Mutations in a minibinder modelled against the prophage CP4-57 regulatory protein AlpA

Target sequence (AlpA, from Gammaproteobacteria): MKYYEFTLVAKGIEEYQDPIVEIGDDLIDAGVDDCIVVMRNNAVLLDFDRESISYMEATLSAIKQIEKITKLVVISIDAGQYIGLSDAAELSDMTRSALSKYSTGRRGDGTFPCPYLRVSGKTPLYDWAEVSEWLSSKRIIENELAQNARITSKINTSLKIRNRNELEEIKSITNQLLAS

Starting minibinder sequence (76 residues): MDLREIFKLMSKQLNAPFDEEEYDRMAEIAELFLNGDDEAFEKALEDFEEYLEERGDDGGDFRKFKRMLKAIKRLQ

Predicted starting complex, target first:
Amino acid sequence: MKYYEFTLVAKGIEEYQDPIVEIGDDLIDAGVDDCIVVMRNNAVLLDFDRESISYMEATLSAIKQIEKITKLVVISIDAGQYIGLSDAAELSDMTRSALSKYSTGRRGDGTFPCPYLRVSGKTPLYDWAEVSEWLSSKRIIENELAQNARITSKINTSLKIRNRNELEEIKSITNQLLAS
Amino acid sequence: MDLREIFKLMSKQLNAPFDEEEYDRMAEIAELFLNGDDEAFEKALEDFEEYLEERGDDGGDFRKFKRMLKAIKRLQ
């Protein structure tokens, strides 16, 4: 049993008059005492420090519990899939400078993952699961961190797909991409 | 924003056993944290950890306080 820190992002504040108090009371009444409720930018942030047998169990149980006892809909695990190098440095306990050198090939073997988004911008965004897996493959970080990053990516994808009620269209697009 | 009231709310959410005097002290520490007075903040944080240990904390209450500080910083 270990403690896992993670933040859930949820929507549905419009269902409440005083969201922080009411959501907090719902959690207290259900016996949930490992979660801080914060609001920012029209979203509810749910800061968990959950004791569990695994990161996957901790995150999935928290998502299910929130949706069972509140009117909220969880949309993502924050510090999710696409992040800048500053966030990657914080998550990996590395300096921003060290990661920057890996990203440009000035350090390492030049195989650091390329960015996914805002590629030509000043702060390109990388796939955190790919970056963490690369760092783990070079024995720079613990393998568990990379495993948890991949789990986050899979959960966030699942949350996005279920919320669209367009799963069949996504399946059709995927089949077209796989054909040939 | 009233830091004392925020700490009371978060303490209720975490079922933390902080009292009225401790909320005042936590708010003072949070002011140092948010103002970026790192030397004063580090000292105040260490003094508060020691105070909590003296009243029987095994590290759990202090850990909850540090989570609250992190959450408050996100509001900035």

The site on AlpA consisted mainly of strands, where hydrophobic Ile36, Val38 and Leu45 lay among Tyr3, Thr7, Arg40 and the acidic Glu5, Asp47 and Asp49. It extended to a loop bearing Asp33 and Asp34 and to helical residues including Ile20, Asp25 and Ile28. All structures and binding outcomes described here were computed, and none was measured.

The starting binder met this surface with helices 1 and 4. On helix 1, Leu9 touched target Ile20, Met10 and Leu14 lay against target Ile36, Lys12 paired with target Asp25, and Gln13 hydrogen-bonded to the backbone of target Val37. On helix 4, Arg63, Lys70 and Arg74 formed salt bridges to target Asp49, Glu5 and Asp47, respectively. Binder Arg67 hydrogen-bonded to the target backbone, while Ala71 and Leu75 rested on target Ile36 and Val38. Each variant was made from, and compared with, the best design so far, termed the incumbent.

(1) Carrying L14Y and R67F, the binder was predicted to bind less well than the starting design. Binder Tyr14 gained a hydrogen bond to target Asp49 but lost the leucine's contact with Cys35. Binder Phe67 spread over target Glu5, Ile36 and Asp47 to Asp49, yet its ring could not reproduce the arginine's hydrogen bonds to the backbone of Asp34 and Asp47. The added packing may not have repaid that loss, although either mutation could have been responsible.

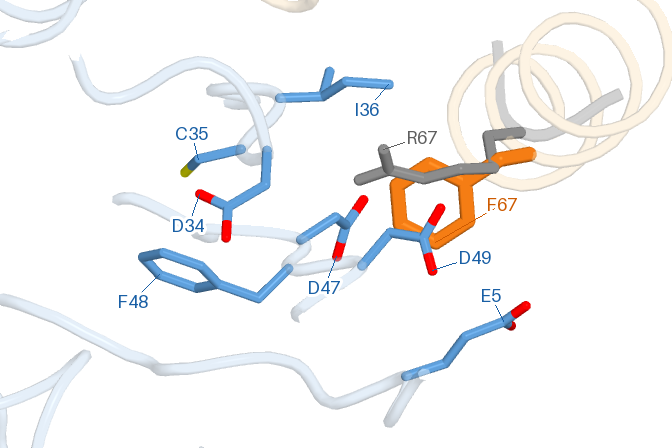
R67F beside target Glu5, Asp34, Ile36, Asp47 and Asp49, with the old side chain in gray, the new one in orange and target residues in blue. Dashes in these pictures mark polar contacts in a single prediction; the text counts only contacts that most of the models share.

(2) L75M counted as a winner for predicted binding and became part of the incumbent. Binder Met75 stayed against target Val38 but lost the backbone hydrogen bond to target Arg40, while binder Arg74 gained contact with target Leu45. The flexible, unbranched methionine may have let the end of helix 4 settle more closely on this hydrophobic patch.

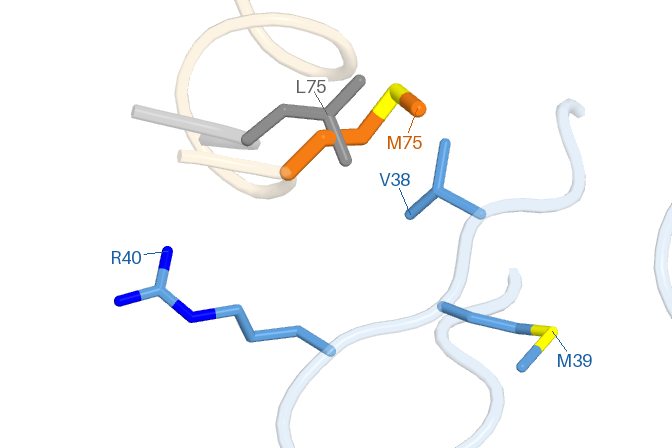
L75M with target Val38, Met39 and Arg40.

(3) L9I with R67W probably left the binder holding the target less tightly, according to the prediction. Binder Ile9 met target Val21, whereas Leu9 had only grazed Ile20. Binder Trp67 covered target Asp34, Ile36 and Asp47 to Asp49 without the arginine's backbone hydrogen bonds, and binder Arg63 and Lys70 lost their salt bridges to target Glu5. This again suggested that aromatic packing was a poor substitute for hydrogen bonding at position 67, though the mutation was not isolated.

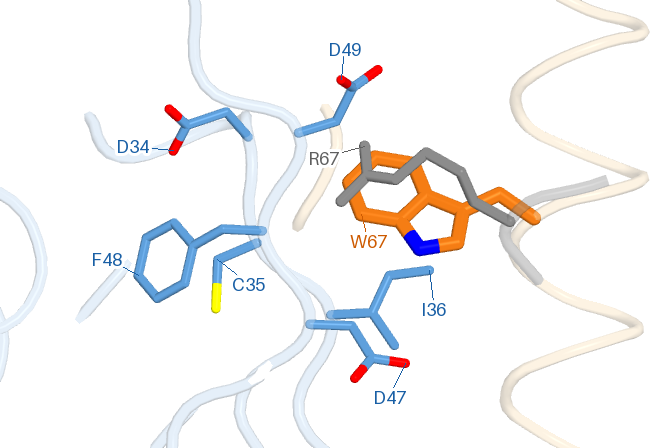
R67W with target Asp34, Ile36, Asp47, Phe48 and Asp49.

(4) With Q13K and L14V, predicted binding was severely impaired relative to the incumbent. The binder could not be placed reliably, so the new contacts were unknown. Previously, binder Gln13 had hydrogen-bonded to the backbone of target Val37, and binder Leu14 had lain across target Asp34, Cys35 and Ile36. Lysine lacks the glutamine amide, and valine is shorter than leucine and less suited to a helix, so either could have unseated helix 1.

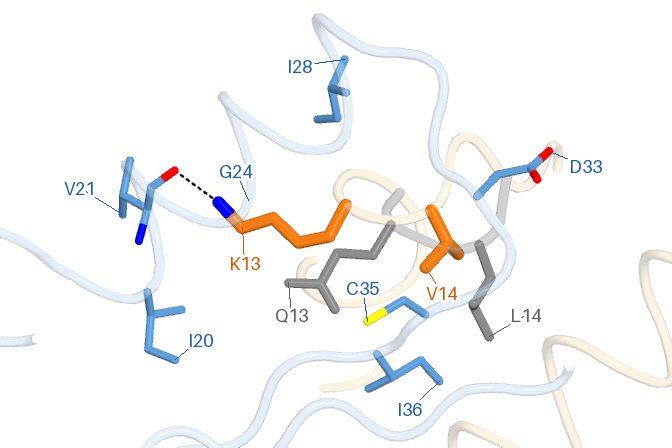
Q13K and L14V with target Ile20, Gly24, Ile28, Cys35 and Ile36.

(5) K12I was a losing mutation for computed binding. Binder Lys12 had rested against target Ile28, which Ile12 scarcely reached, and binder Arg74 lost contact with target Leu45. The long aliphatic stem of lysine apparently served this spot better than a shorter, branched hydrophobe.

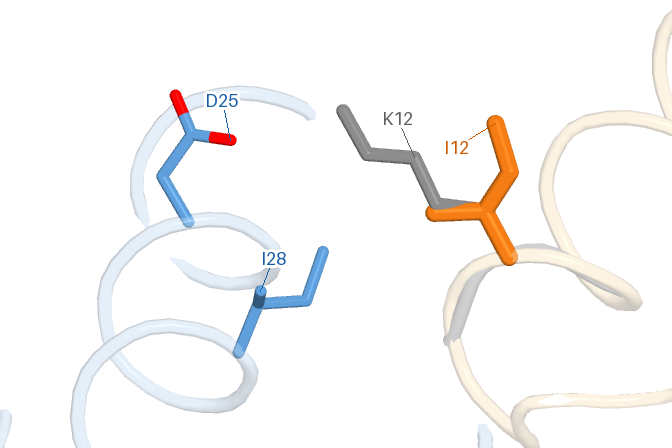
K12I with target Asp25 and Ile28.

(6) R63S and R74N were expected to loosen binding. Binder Ser63 made no lasting contact where the arginine had paired with target Glu5 and Asp49. Binder Asn74 kept the backbone hydrogen bond to target Arg40 but gave up Thr7, Leu45 and the Asp47 salt bridge, and binder Lys70 lost its pairing with target Glu5. Both replacements seemed too short to span the gap to the strands.

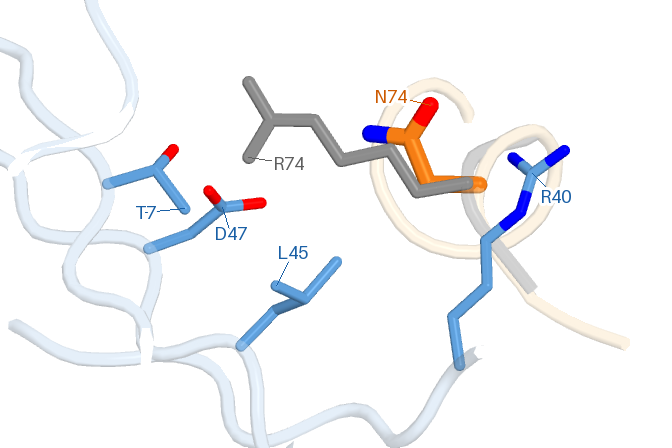
R74N with target Thr7, Arg40, Leu45 and Asp47.

(7) Bearing K12M and A71Y, the binder fell far below the incumbent in predicted binding. No dependable arrangement of the complex emerged. Binder Lys12 had contacted target Ile28, and the small binder Ala71 had sat directly on target Ile36. A tyrosine ring plausibly did not fit there, although a contribution from K12M could not be excluded.

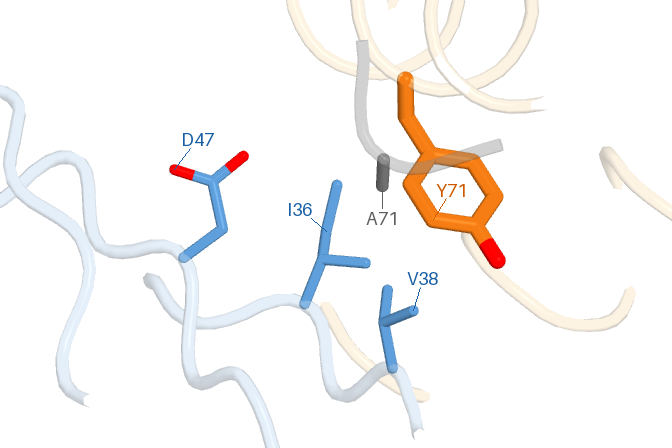
A71Y with target Ile36, Val38 and Asp47.

(8) L14Q with R74Q amounted to a loss for modelled binding. Binder Gln14 retained target Ile36 but not Asp34 or Cys35. Binder Gln74 still met target Arg40 and Leu45, but no longer Thr7 or Asp47. Both helices thus covered less of the site, which may explain the decline without showing which mutation mattered more.

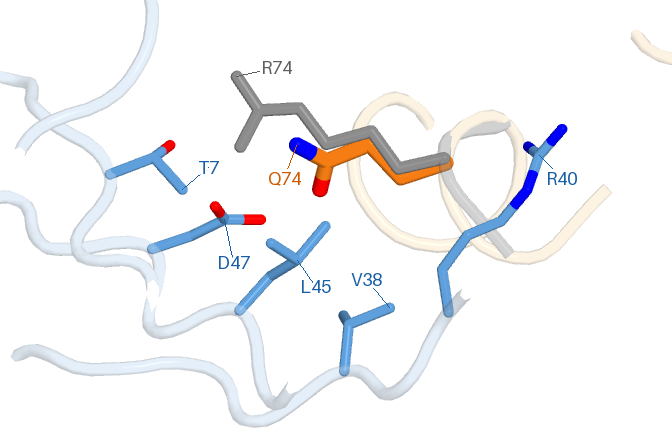
R74Q with target Thr7, Val38, Arg40, Leu45 and Asp47.

(9) Q76M left the binder, by prediction, binding about as tightly as before, and was not kept. The terminal binder Gln76 had made a backbone hydrogen bond to target Arg40, which Met76 only brushed, while binder Leu9 gained packing against target Ile20. These changes were presumably minor or offset each other.

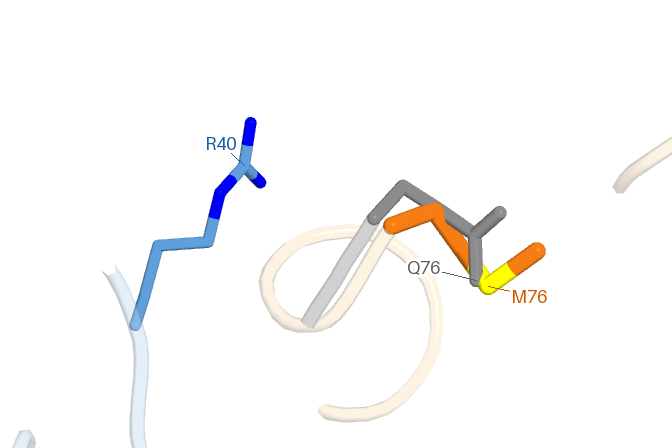
Q76M with target Arg40.

(10) Carrying L14E and R67E, the binder was greatly impaired in computed binding. Its position on the target became uncertain. Binder Leu14 had packed against target Asp34 to Ile36, and binder Arg67 had engaged target Asp34, Asp47 and Asp49. Both mutations would bring carboxylates toward an already acidic surface, making repulsion a likely cause.

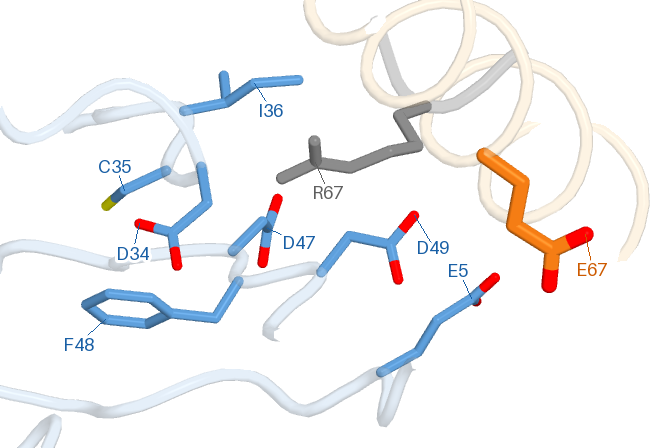
R67E with target Glu5, Asp34, Ile36, Asp47 and Asp49.

(11) M68W was a heavy loser for predicted binding. Binder Met68 had made only glancing contact with target Ile36, yet the tryptophan variant yielded no trustworthy model of the complex. Light contact evidently did not imply spare room: the indole may have crowded the interface or disturbed the packing of the binder's own helices.

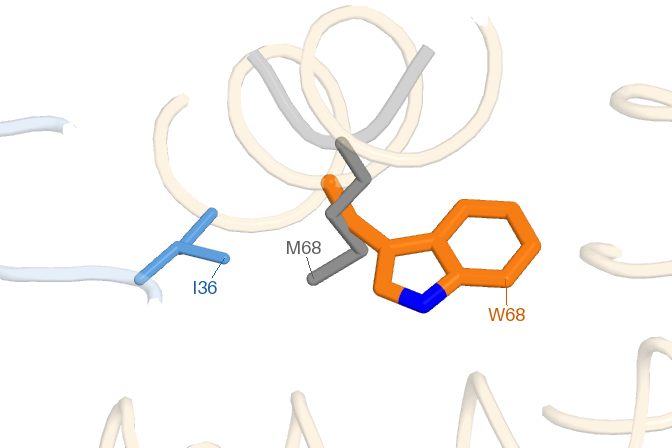
M68W with target Ile36.

(12) L14M and R63Q were predicted to leave the binder much less tightly bound. Binder Met14 kept target Ile36 but lost Asp34 and Cys35, and binder Gln63 had nothing in place of the salt bridges to target Glu5 and Asp49. Elsewhere, binder Leu9 gained target Val21 and binder Arg74 lost target Leu45. Leucine's shape, arginine's charge or both may have mattered, though the contacts did not fully explain so large a drop.

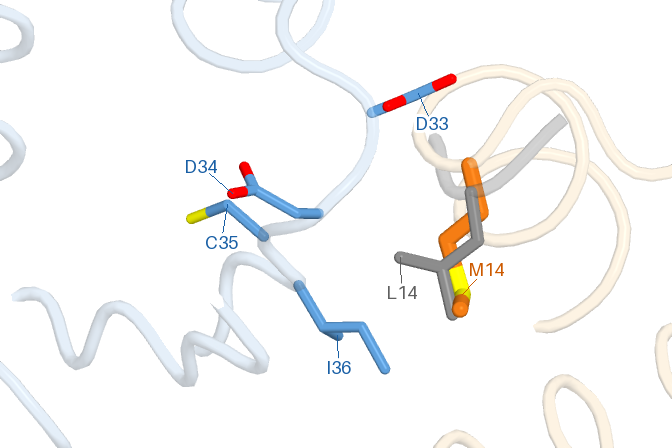
L14M with target Asp33, Asp34, Cys35 and Ile36.

(13) With E22D, modelled binding was essentially unchanged, and the incumbent was retained. Binder position 22, on helix 2, had no persistent contact with the target as either residue. The salt bridge from binder Lys70 to target Glu5 and the contact of binder Arg74 with target Leu45 both disappeared, suggesting that neither was decisive.

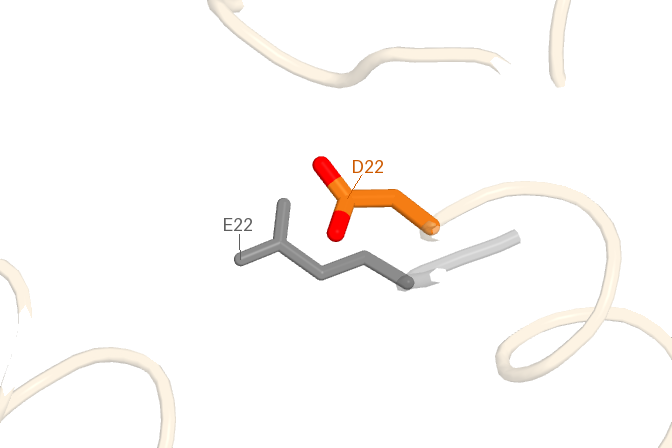
E22D, with no target residue near enough to be drawn.

(14) L14E alone was a major loss for predicted binding. The model no longer settled on a reliable binding arrangement, showing that this mutation was damaging even without R67E. Replacing binder Leu14 with glutamate probably removed hydrophobic cover from target Cys35 and Ile36 while placing a negative charge beside target Asp34.

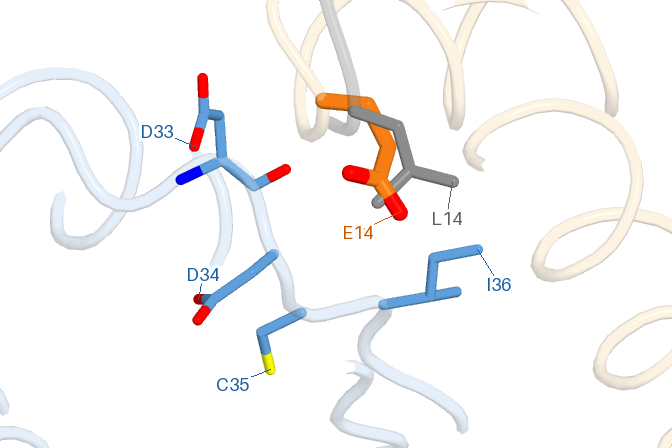
L14E with target Asp33, Asp34, Cys35 and Ile36.

(15) M10Q and R67Q were expected to tighten binding, and both joined L75M in the incumbent. Binder Gln10 lay on target Ile36 as methionine had. Binder Gln67 preserved the hydrogen bonds to the backbone of target Asp34 and Asp47, stayed against Asp49 and added contact with Ile36. Binder Met68 also closed on target Ile36, while binder Arg63 traded its salt bridge with target Glu5 for packing on Tyr3. Position 67 therefore appeared to need hydrogen-bond donors more than positive charge, consistent with the phenylalanine, tryptophan and glutamate variants. The gain could not be assigned to either mutation alone.

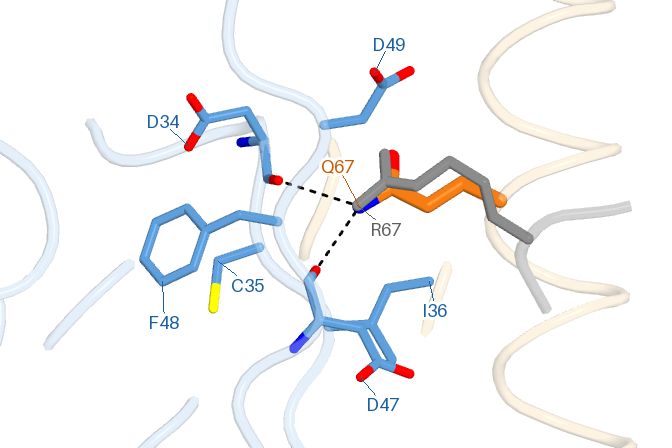
R67Q with target Asp34, Ile36, Asp47 and Asp49.

(16) Carrying E49R and R74M, the binder improved on the incumbent in predicted binding, and both mutations were carried forward. Binder Met74 gave up the hydrogen bond to target Thr7 and the salt bridge to Asp47, but packed against both and against Leu45, keeping the backbone hydrogen bond to Arg40. Binder Lys70 took over the pairing with target Asp47. Unlike asparagine and glutamine, methionine thus kept this patch covered, which may have suited it. Binder position 49, on helix 3, made no stable contact before or after, but its charge reversal could have favored the acidic target at a distance.

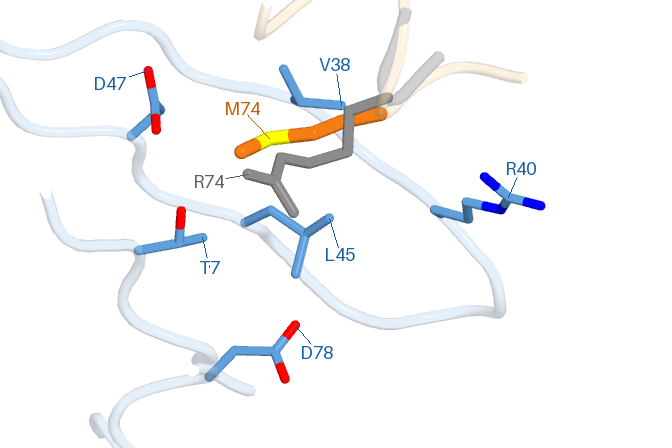
R74M with target Thr7, Val38, Arg40, Leu45 and Asp47.

(17) K12R with N15Q was neutral for computed binding and was not adopted. Binder Arg12 reproduced the lysine's salt bridge to target Asp25 and its packing on Ile28. In the adjoining binder loop, Gln15 leaned on target Asp33, which Asn15 had only skimmed. Either long, basic residue seemed acceptable at position 12, and the closer loop contact brought no evident benefit.

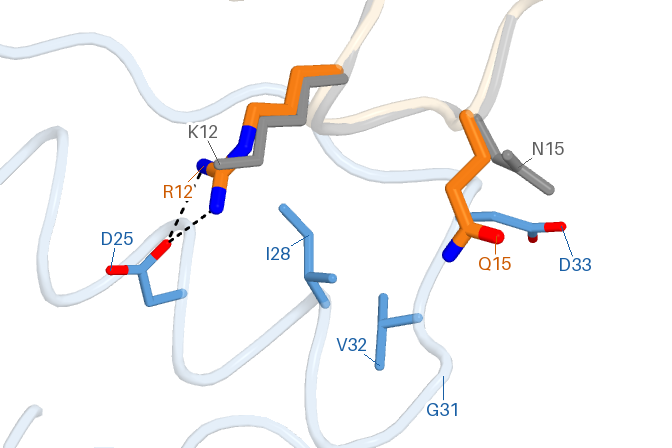
K12R and N15Q with target Asp25, Ile28 and Asp33.

(18) D37E and K70R left predicted binding about as tight as before, so the incumbent stood. Binder position 37, in a loop, held no regular contact with the target in either form. Binder Arg70 maintained the salt bridges to target Glu5 and Asp47, shifted its packing from Asp47 to Glu5 and added a hydrogen bond to the backbone of target Phe48. A positive charge within reach of these acids appeared to matter more than which side chain supplied it.

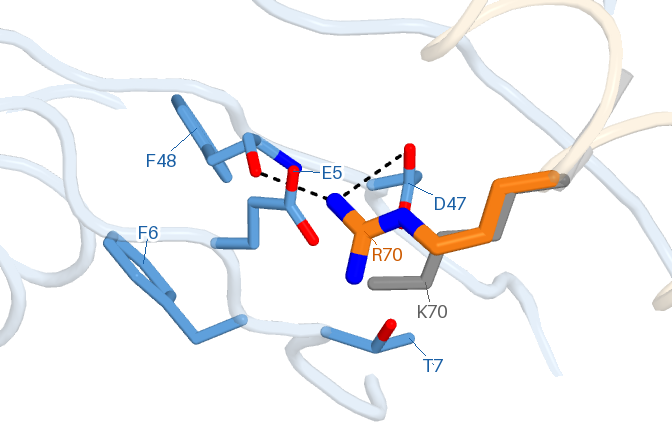
K70R with target Glu5, Thr7, Asp47 and Phe48.

The best design overall was variant 16, which differed from the start by M10Q, E49R, R67Q, R74M and L75M. It was predicted to bind far better than the starting design, and its interface was modelled with confidence.

Final minibinder sequence: MDLREIFKLQSKQLNAPFDEEEYDRMAEIAELFLNGDDEAFEKALEDFREYLEERGDDGGDFRKFKQMLKAIKMMQ

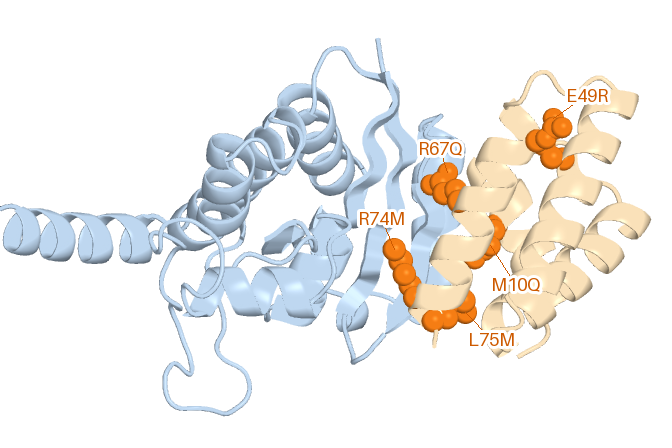
The whole final complex, with the target in pale blue, the binder in pale orange and the side chains that differ from the start as orange spheres.

Taken together, the predictions favored a binder that enclosed target Ile36 closely, using positions 10, 14, 67, 68 and 71. Leucine was preferred at binder position 14, where every variant with a replacement fared worse, although only glutamate was tested alone. Binder position 67 was best served by a side chain able to hydrogen-bond to the backbone of target Asp34 and Asp47, with glutamine sufficient, and binder Gln13 provided a similar anchor at target Val37. Long, flexible methionines at binder positions 74 and 75 suited the target patch formed by Thr7, Val38 and Leu45.

Around this center, the predictions favored long, basic binder residues facing the target's acids: lysine or arginine at position 12 for Asp25 and neighboring Ile28, arginine at 63 for Asp49, and lysine or arginine at 70 for Glu5 and Asp47. Single mutations argued against glutamate at binder position 14, tryptophan at 68 and isoleucine at 12. Paired mutations argued, less directly, against aromatic or acidic residues at 67, tyrosine in place of the small Ala71, lysine at 13, and shorter, neutral polar residues at 63 and 74.